# Designing a minibinder against a Bacteroidota DUF3822 protein

A helix of the target, a DUF3822 family protein from Bacteroidota, presents a phenylalanine that aromatic side chains of the starting 94-residue minibinder gathered around.

Target sequence: MERPSEQISAEELEGYCHKNNLQSKPDPKAFVLEYASNFLVLPKELDPSFYFNFHFPEIKQPFIQALPLSDQKQQLVFDLPPKHQELYRKYFPQSPLICLPLCFAEYVMEQSPKQTHCLIYLHQNLLMVFAAKTGTLRYANRFEAGSPEAAAYFILSIQQVFDTGSSCSLCTEKEPAEALENLLKPHFEQIDTYFLDRDLHLFISTPCGQLSI

Starting binder: MEEYEDFYDYGRVIKRDPDDGVKVIVERLEIHVGSDGYRYLNAPARIKYKDDPDSSYTIRFSTIFDKDETDEEALKRFRRLLDLFFRYFRRLRR

Structure prediction before any mutation:
Amino acid sequence: MERPSEQISAEELEGYCHKNNLQSKPDPKAFVLEYASNFLVLPKELDPSFYFNFHFPEIKQPFIQALPLSDQKQQLVFDLPPKHQELYRKYFPQSPLICLPLCFAEYVMEQSPKQTHCLIYLHQNLLMVFAAKTGTLRYANRFEAGSPEAAAYFILSIQQVFDTGSSCSLCTEKEPAEALENLLKPHFEQIDTYFLDRDLHLFISTPCGQLSI
Amino acid sequence: MEEYEDFYDYGRVIKRDPDDGVKVIVERLEIHVGSDGYRYLNAPARIKYKDDPDSSYTIRFSTIFDKDETDEEALKRFRRLLDLFFRYFRRLRR
């Protein structure tokens, strides 16, 4: 269920579950990932609904979730449609639901007490970039990037403008990894590469990012 | 939601290339000084194509600047990023 589009419709999700013959008793240790690709990070004193609607006017009638970050200064805001919640309960009733961007934000904050750290996620066309300094999230955004070259252009453009540091966690698929590493390597002192099919559990801690539905 | 053109005034930035009809629209840009003294920038920016008015690419920013950075410095960095992204999307059309 890894589709890198900005949003997966409820019809697409249900079709995937039916086509793959998912049982009424799924593996209780499995995790369900909510990509929350339309997310926003705000200071906690700002109105999450006003700013989400301002940033995502194309999303009609959003079901806005606002979750505090561990820096106690900011919140992650995203849309979690009730129809998606119903399907998660129907097909994955025993599985934890994990908010992926929240996990990445918390991870990069955790890696940043001594130096600025950047986390880059690239899966198919979905690029996410997070940066933190001294335990506080300083940058968070997502982009559509159709190639390692496009992803590198966005990453390096952000680095030219913001302090994303010289230490980077690169979380991606094996196929694009070498190309992206080669493009980024001259601009980072340290790149730690993680593969989605092997290493994703390192970013998903048990209480961190887990949603109650 | 208001759309403005032709200048940069904390709210709207329009960058045009008359040969390919690409627009950059910043519908709202706010710099908020939090109770912690940090500056928070929130801005959606849309890149629209004149020859395909139903399509656009949206760049969304949620960014915290260092405490000693002025509003002018923050805006200069934001504009720089928009210019880099504009060059990218213009290249894709040509």
């Amino acid at each position: 269920m890894e589709r890198p589009s900005e949003q997966i419709s409820a019809e697409e999700l249900e079709g995937y579950c039916h086509k793959n013959n998912l049982q009424s008793k799924p593996d209780p240790k499995a995790f369900v990932l909510e990509y929350a690709s339309n997310f926003l990070v705000l200071p906690k004193e700002l109105d999450p609904s006003f700013y989400f609607n301002f940033h995502f006017p194309e999303i009609k009638q959003p079901f806005i979730q606002a979750l505090p970050l561990s820096d106690q200064k900011q919140q992650l805001v995203f849309d979690l449609p009730p129809k998606h919640q119903e399907l998660y309960r129907k097909y994955f009733p025993q599985s934890p639901l994990i908010c992926l961007p929240l996990c990445f934000a918390e991870y990069v904050m955790e890696q940043s007490p001594k130096q600025t750290h950047c986390l880059i996620y690239l899966h198919q066309n979905l690029l996410m970039v997070f940066a933190a300094k001294t335990g506080t999230l300083r940058y968070a955004n997502r982009f559509e990037a159709g190639s390692p070259e496009a992803a590198a252009y966005f990453i390096l453009s952000i680095q030219q403008v913001f302090d994303t540091g010289s230490s980077c966690s690169l979380c991606t698929e094996k196929e694009p990894a070498e190309a992206l590493e080669n493009l980024l390597k001259p601009h980072f002192e340290q790149i730690d590469t993680y593969f989605l099919d092997r290493d994703l559990h390192l970013f998903i801690s048990t209480p961190c990012g887990q949603l109650s539905i | 939601m208001e759309e403005y053109e032709d200048f940069y005034d904390y709210g709207r930035v329009i960058k045009r290339d008359p040969d390919d009809g690409v627009k950059v629209i910043v519908e709202r840009l706010e710099i908020h000084v939090g109770s912690d003294g940090y500056r928070y920038l929130n801005a959606p920016a849309r890149i629209k194509y004149k020859d395909d008015p139903d399509s656009s690419y949206t760049i969304r920013f949620s960014t915290i600047f260092d405490k000693d950075e002025t509003d002018e410095e923050a805006l200069k960095r934001f504009r720089r990023l928009l210019d880099l992204f504009f060059r990218y999307f213009r290249r894709l059309r040509r």

That phenylalanine is F154. The binder's helix lay along the target from A150 to F162, while its strands met the target strand from R138 to E144 and a patch around Y51, F54 and H55. All structures here were computed, and each change in binding reflects a model's assessment of the interface, not a measurement. Mutated positions always belong to the binder, and the starting design served as the first lead.

## The strand margins and the binder's helix

The first design combined R to V at position 46 with I to T at position 59, and it ranked worse. These strand residues had only grazed target P57 and F143, respectively. The model could not place the variant reliably, and such faint original contacts do not explain the loss.

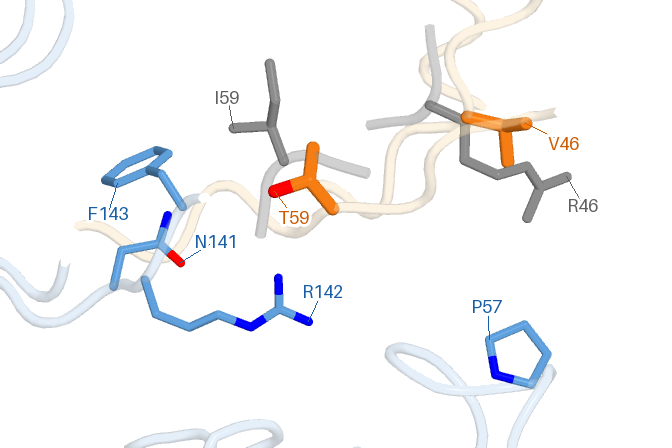
R to V at position 46 and I to T at position 59, overlaid on the earlier pose near target P57 and F143, with old side chains gray, new ones orange and target residues blue. Throughout, dashed lines are the polar contacts of just the one model drawn; the description keeps to bonds found in a majority of the models.

L to K at position 84, in the helix, brought a large predicted loss. The leucine had rested against target S157 while its backbone hydrogen-bonded to Y153. No dependable pose emerged with lysine. Since this mutation came alone, it suggests that a charge is poorly tolerated at this snug spot.

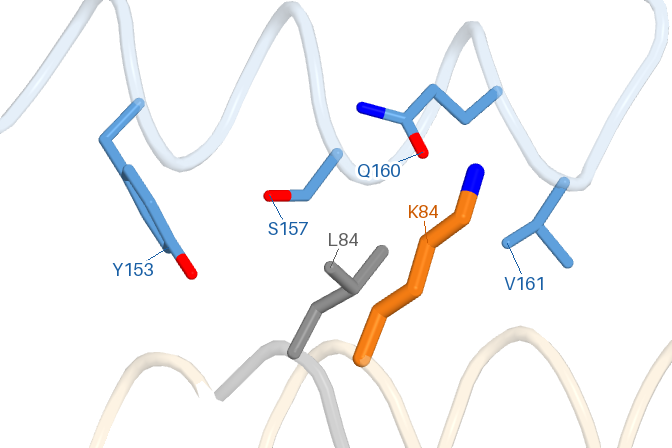
L to K at position 84, overlaid on the earlier pose near target Y153 and S157.

With R to W at position 80 and L to Q at position 84, the design ranked far worse. Binder R80 had hydrogen-bonded to target Q160 and leaned on V161. The new pose was uncertain, so either the bulky tryptophan or the polar replacement for leucine could have been responsible.

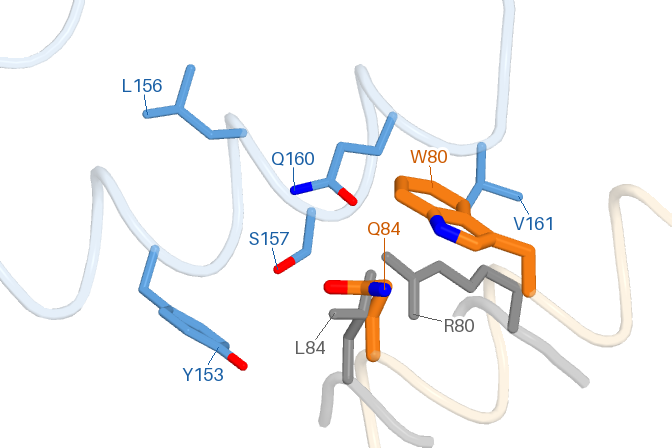
R to W at position 80 and L to Q at position 84, overlaid on the earlier pose near target S157, Q160 and V161.

Three helix mutations, F to N at position 85, F to V at position 89 and R to M at position 91, made binding much less likely, by the model. Binder F85 had covered target F143, F154 and S157, F89 had met F154, and R91 had merely brushed Y153. The variant had no trustworthy placement. Stripping aromatic cover from F154 is a plausible cause, though no mutation was isolated.

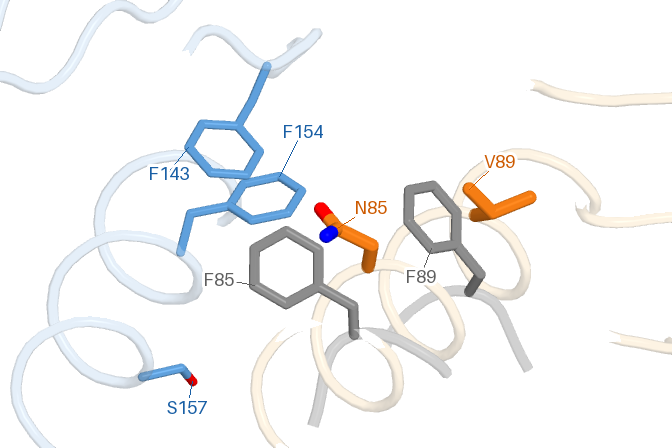
F to N at position 85 and F to V at position 89, with target F143, F154 and S157.

R to A at position 80 together with F to L at position 89 was expected to give a weaker binder. Alanine cannot reproduce the arginine's hydrogen bond to target Q160, and leucine offers F154 less surface than a ring does. With the pose unresolved, both explanations remained inferences.

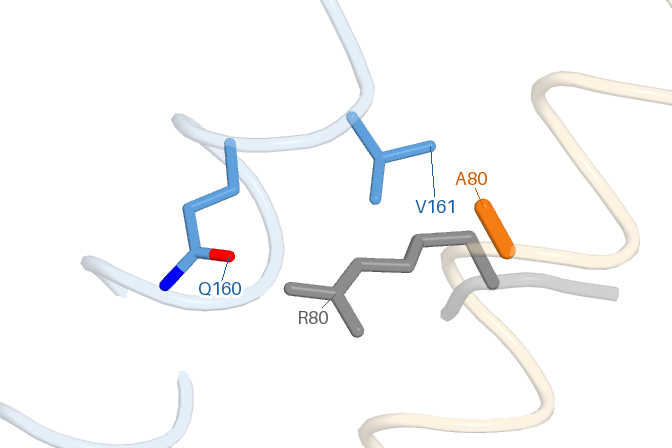
R to A at position 80, overlaid on the earlier pose near target Q160 and V161.

## The strand pairing and the patch around target F54

I to L at position 64 produced a predicted gain, and this design became the current lead. The isoleucine, on a strand, had touched target Q74 and R138 and made a backbone-to-backbone hydrogen bond with R138. Leucine kept that bond but lost the close side-chain packing, so the contacts do not account for the gain.

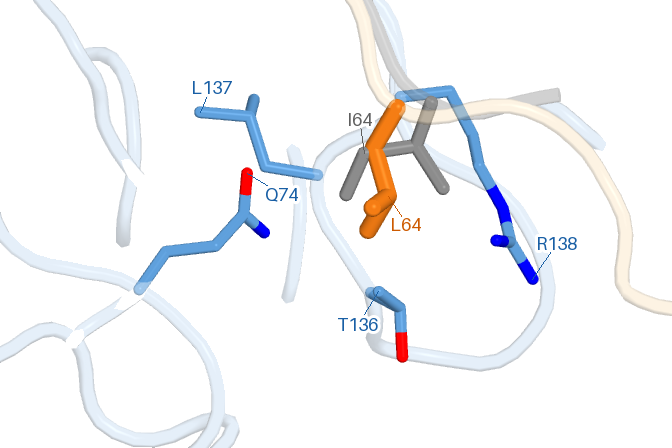
I to L at position 64, with target Q74, T136, L137 and R138.

The modelled interface improved greatly with R to K at position 28, P to L at position 44 and R to K at position 77. On the strands, binder K28 kept the arginine's contact with target F54 and added a hydrogen bond to its backbone, while L44 met P57 instead of F54 and H55. In the helix, K77 stayed against target V161 and F162 but lost the hydrogen bond to the V161 backbone. Binder Y57 also reached target F154. Removing a proline may have favored a more regular strand, but the credit cannot be divided. All three mutations entered the current lead.

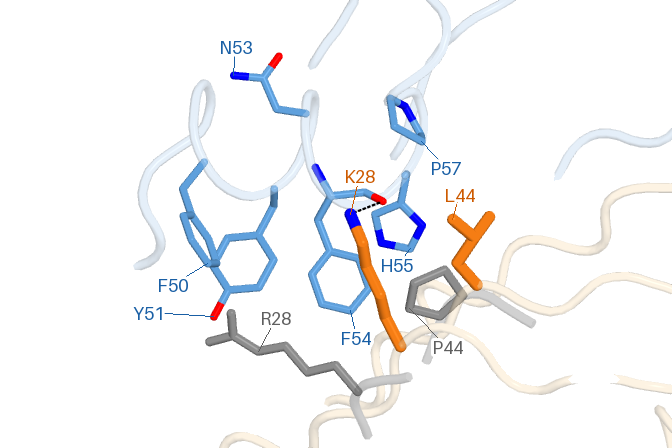
R to K at position 28 and P to L at position 44, with target F54, H55 and P57.

## The aromatic surface from target F143 to F162

A large predicted loss followed D to L at position 36, F to Y at position 61 and F to I at position 89. Binder L36, in a loop, and Y61, on a strand, settled against target K73 and F162, where the old residues had made only glancing contact. However, I89 no longer held F154, and binder Y57 and F65 lost packing against target E144 and F162. The new contacts apparently did not compensate.

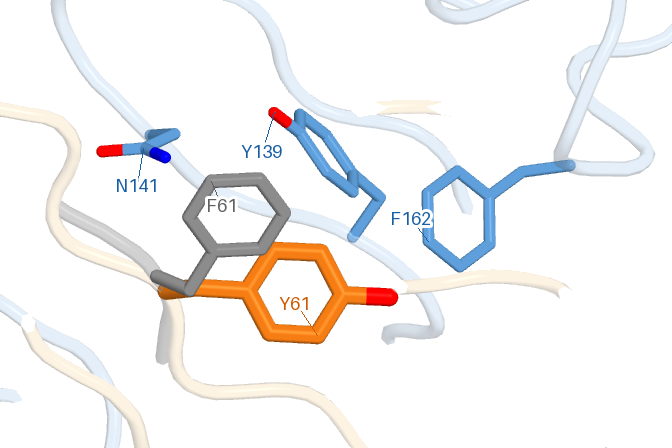
F to Y at position 61, with target Y139, N141 and F162.

The design carrying L to Y at position 84 and F to I at position 89 ranked worse. Tyrosine preserved the leucine's contacts and extended to target Q160 and V161, but isoleucine again failed to stay on F154. That recurring gap points toward position 89, although tyrosine may have carried its own cost.

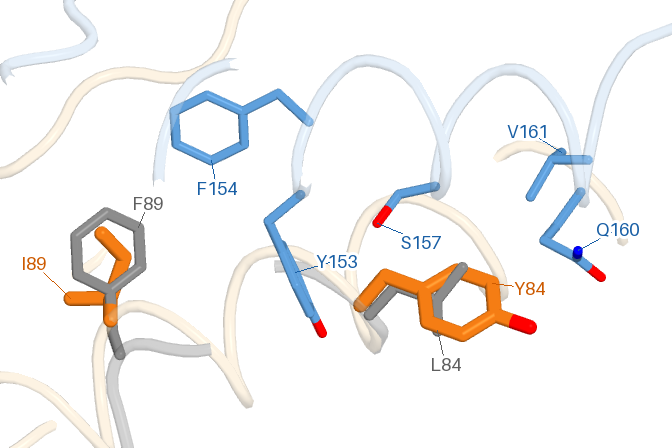
L to Y at position 84 and F to I at position 89, with target Y153, F154, S157, Q160 and V161.

Y to F at position 57 plus F to H at position 85 was expected to bind far more weakly. Without a hydroxyl, the strand residue at 57 lost its hydrogen bond to the backbone of target E144, hardly reached that residue and left F154. Binder H85 still touched target F143 and F154, but its more polar ring probably suited them less well. Either change could have mattered.

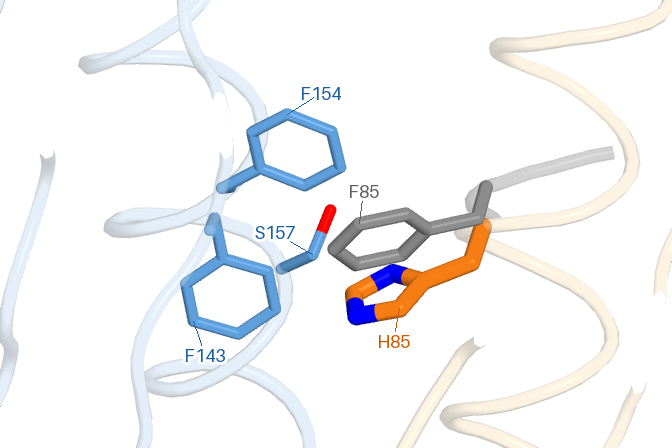
F to H at position 85, with target F143, F154 and S157.

The modelled interface deteriorated sharply with R to Y at position 87 and F to W at position 89. Position 87, in the helix, only skimmed target Y153 before and after. Tryptophan lost the steady contact with F154, suggesting that position 89 needed phenylalanine's particular shape rather than just an aromatic ring.

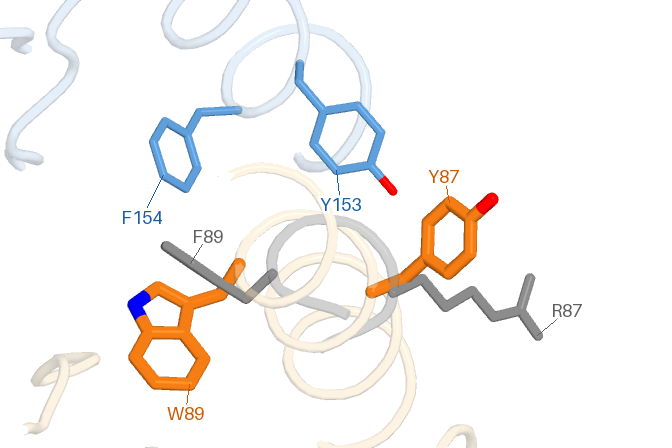
R to Y at position 87 and F to W at position 89, with target Y153 and F154.

R to Y at position 46, Y to W at position 57 and F to Y at position 61 left the ranking essentially unchanged, and the current lead stayed. Position 46 remained at the fringe of target P57, and binder Y61 again met F162. Binder W57 kept the hydrogen bond to the target E144 backbone and the contact with F154, trading E144 packing for F143. Like tyrosine, tryptophan has a ring bearing a hydrogen-bond donor, which may explain the tolerance.

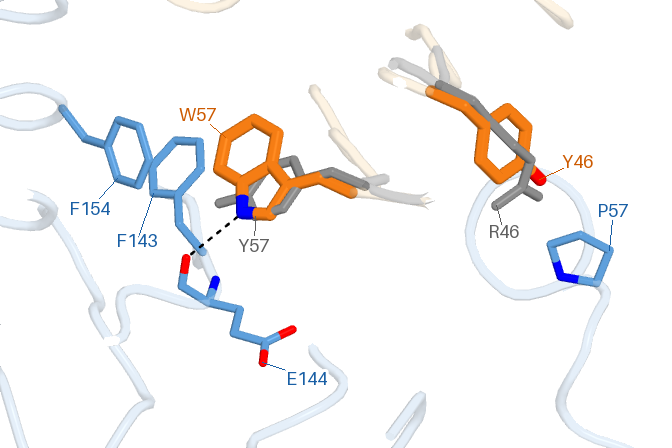
R to Y at position 46 and Y to W at position 57, with target P57, F143, E144 and F154.

Combining L to F at position 64, L to K at position 81 and Y to L at position 88 gave a design that ranked far worse. Binder L64 had sat loosely near target R138, whereas L81 had nestled against S157, I158 and V161, and Y88 against A150, Y153 and F154. The model found no convincing arrangement for the variant. A charge on the largely nonpolar patch under position 81 is a likely culprit, but the other mutations may have contributed.

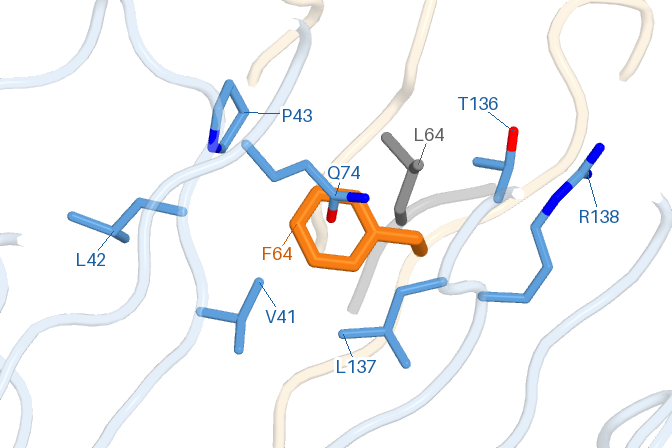
L to F at position 64, overlaid on the earlier pose near target Q74, L137 and R138.

## The binder's central strands

N to I at position 42 with F to Q at position 61 was expected to make a stronger binder. The asparagine had touched target Y51, F54 and H55 and hydrogen-bonded to H55, while isoleucine retained only Y51. Glutamine lay against target Y139 and F162, where phenylalanine had made little contact, and binder H32 gained a hydrogen bond to target Y51. A strand-friendly isoleucine and a flexible glutamine may each have fitted better. Both were carried into the current lead.

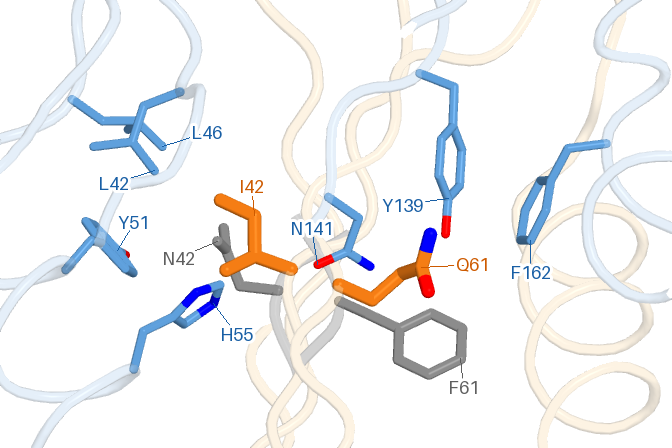
N to I at position 42 and F to Q at position 61, with target Y51, H55, Y139 and F162.

Y to F at position 38 and Y to K at position 57 caused a large predicted loss. Binder F38 maintained the contact with target K73, but K57 lost both the hydrogen bond to the E144 backbone and the packing against E144 and F154. This again suggests that position 57 needed a ring and a donor together, though it was never changed alone.

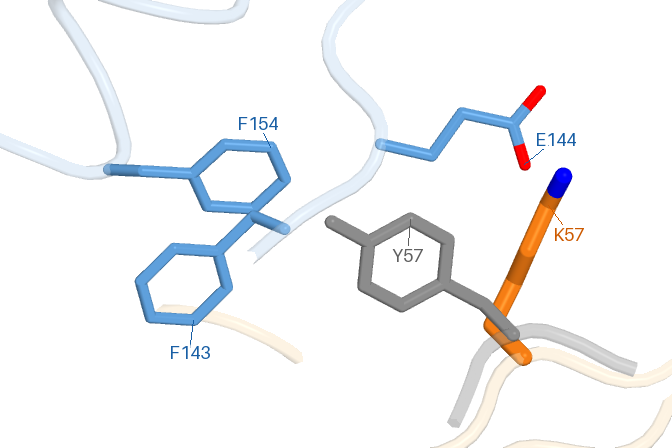
Y to K at position 57, with target F143, E144 and F154.

## The pocket at target A150 and Y153

Y to F at position 88 made no appreciable difference to the ranking and was not adopted. Both rings lay against target A150, Y153 and F154, so the hydroxyl appeared dispensable here.

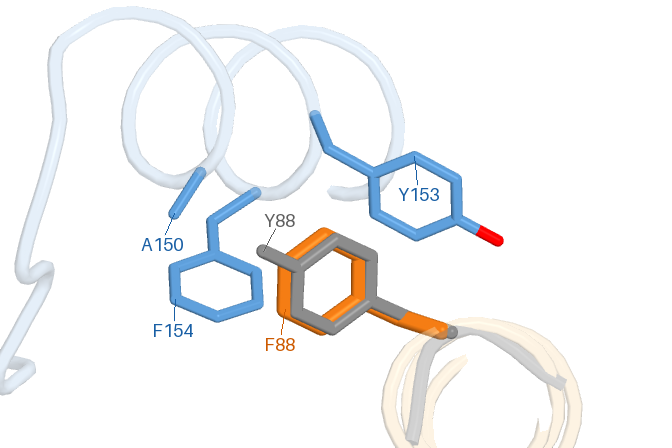
Y to F at position 88, with target A150, Y153 and F154.

With R to F at position 87 and Y to V at position 88, the design was far less likely to bind, by the model. Position 87 still made only fleeting contact with target Y153. Valine touched Y153 and F154 but no longer reached A150, and binder L84 lost its backbone hydrogen bond to Y153. The shorter side chain probably left the pocket underfilled, although position 87 cannot be excluded.

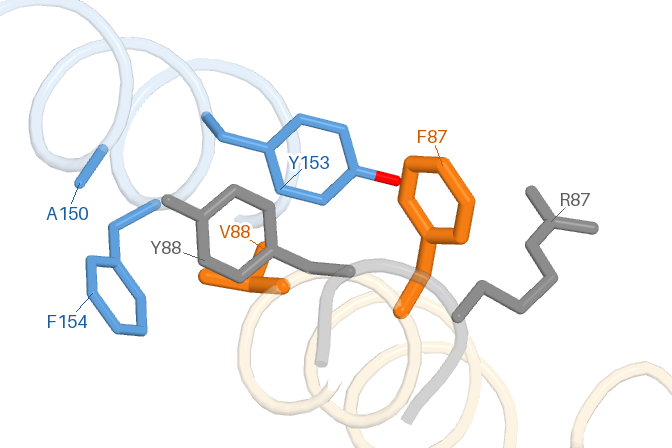
R to F at position 87 and Y to V at position 88, with target A150, Y153 and F154.

## What this target wants from a binder

The best design overall carried K28, I42, L44, Q61, L64 and K77. It ranked far better than the start, and its interface was predicted with confidence.

Final binder: MEEYEDFYDYGRVIKRDPDDGVKVIVEKLEIHVGSDGYRYLIALARIKYKDDPDSSYTIRQSTLFDKDETDEEALKKFRRLLDLFFRYFRRLRR

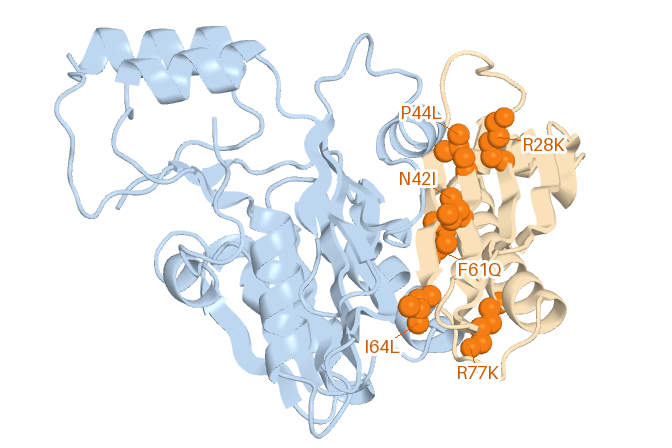
The whole final complex, with the target pale blue, the binder pale orange and the side chains that differ from the start shown as orange spheres.

The predictions favor aromatic cover around target F154: phenylalanine at binder positions 85 and 89, tyrosine or phenylalanine at 88, and at 57 a ring that can donate a hydrogen bond to the target E144 backbone, such as tyrosine or tryptophan. They also favor leucines at 81 and 84 along the same target helix.

The predicted gains came outside this cluster, from leucine at 64, the grouped K28, L44 and K77, and the paired I42 and Q61. Binder E30 and H32 hydrogen-bonded to target Y51, while R60 and D66 formed salt bridges with target E58 and R138, but these were never mutated.

The models argue against charge at position 84 and, less directly because those mutations came in groups, against charged or polar residues at 81 and 85, smaller side chains at 88, and replacing the phenylalanine at 89.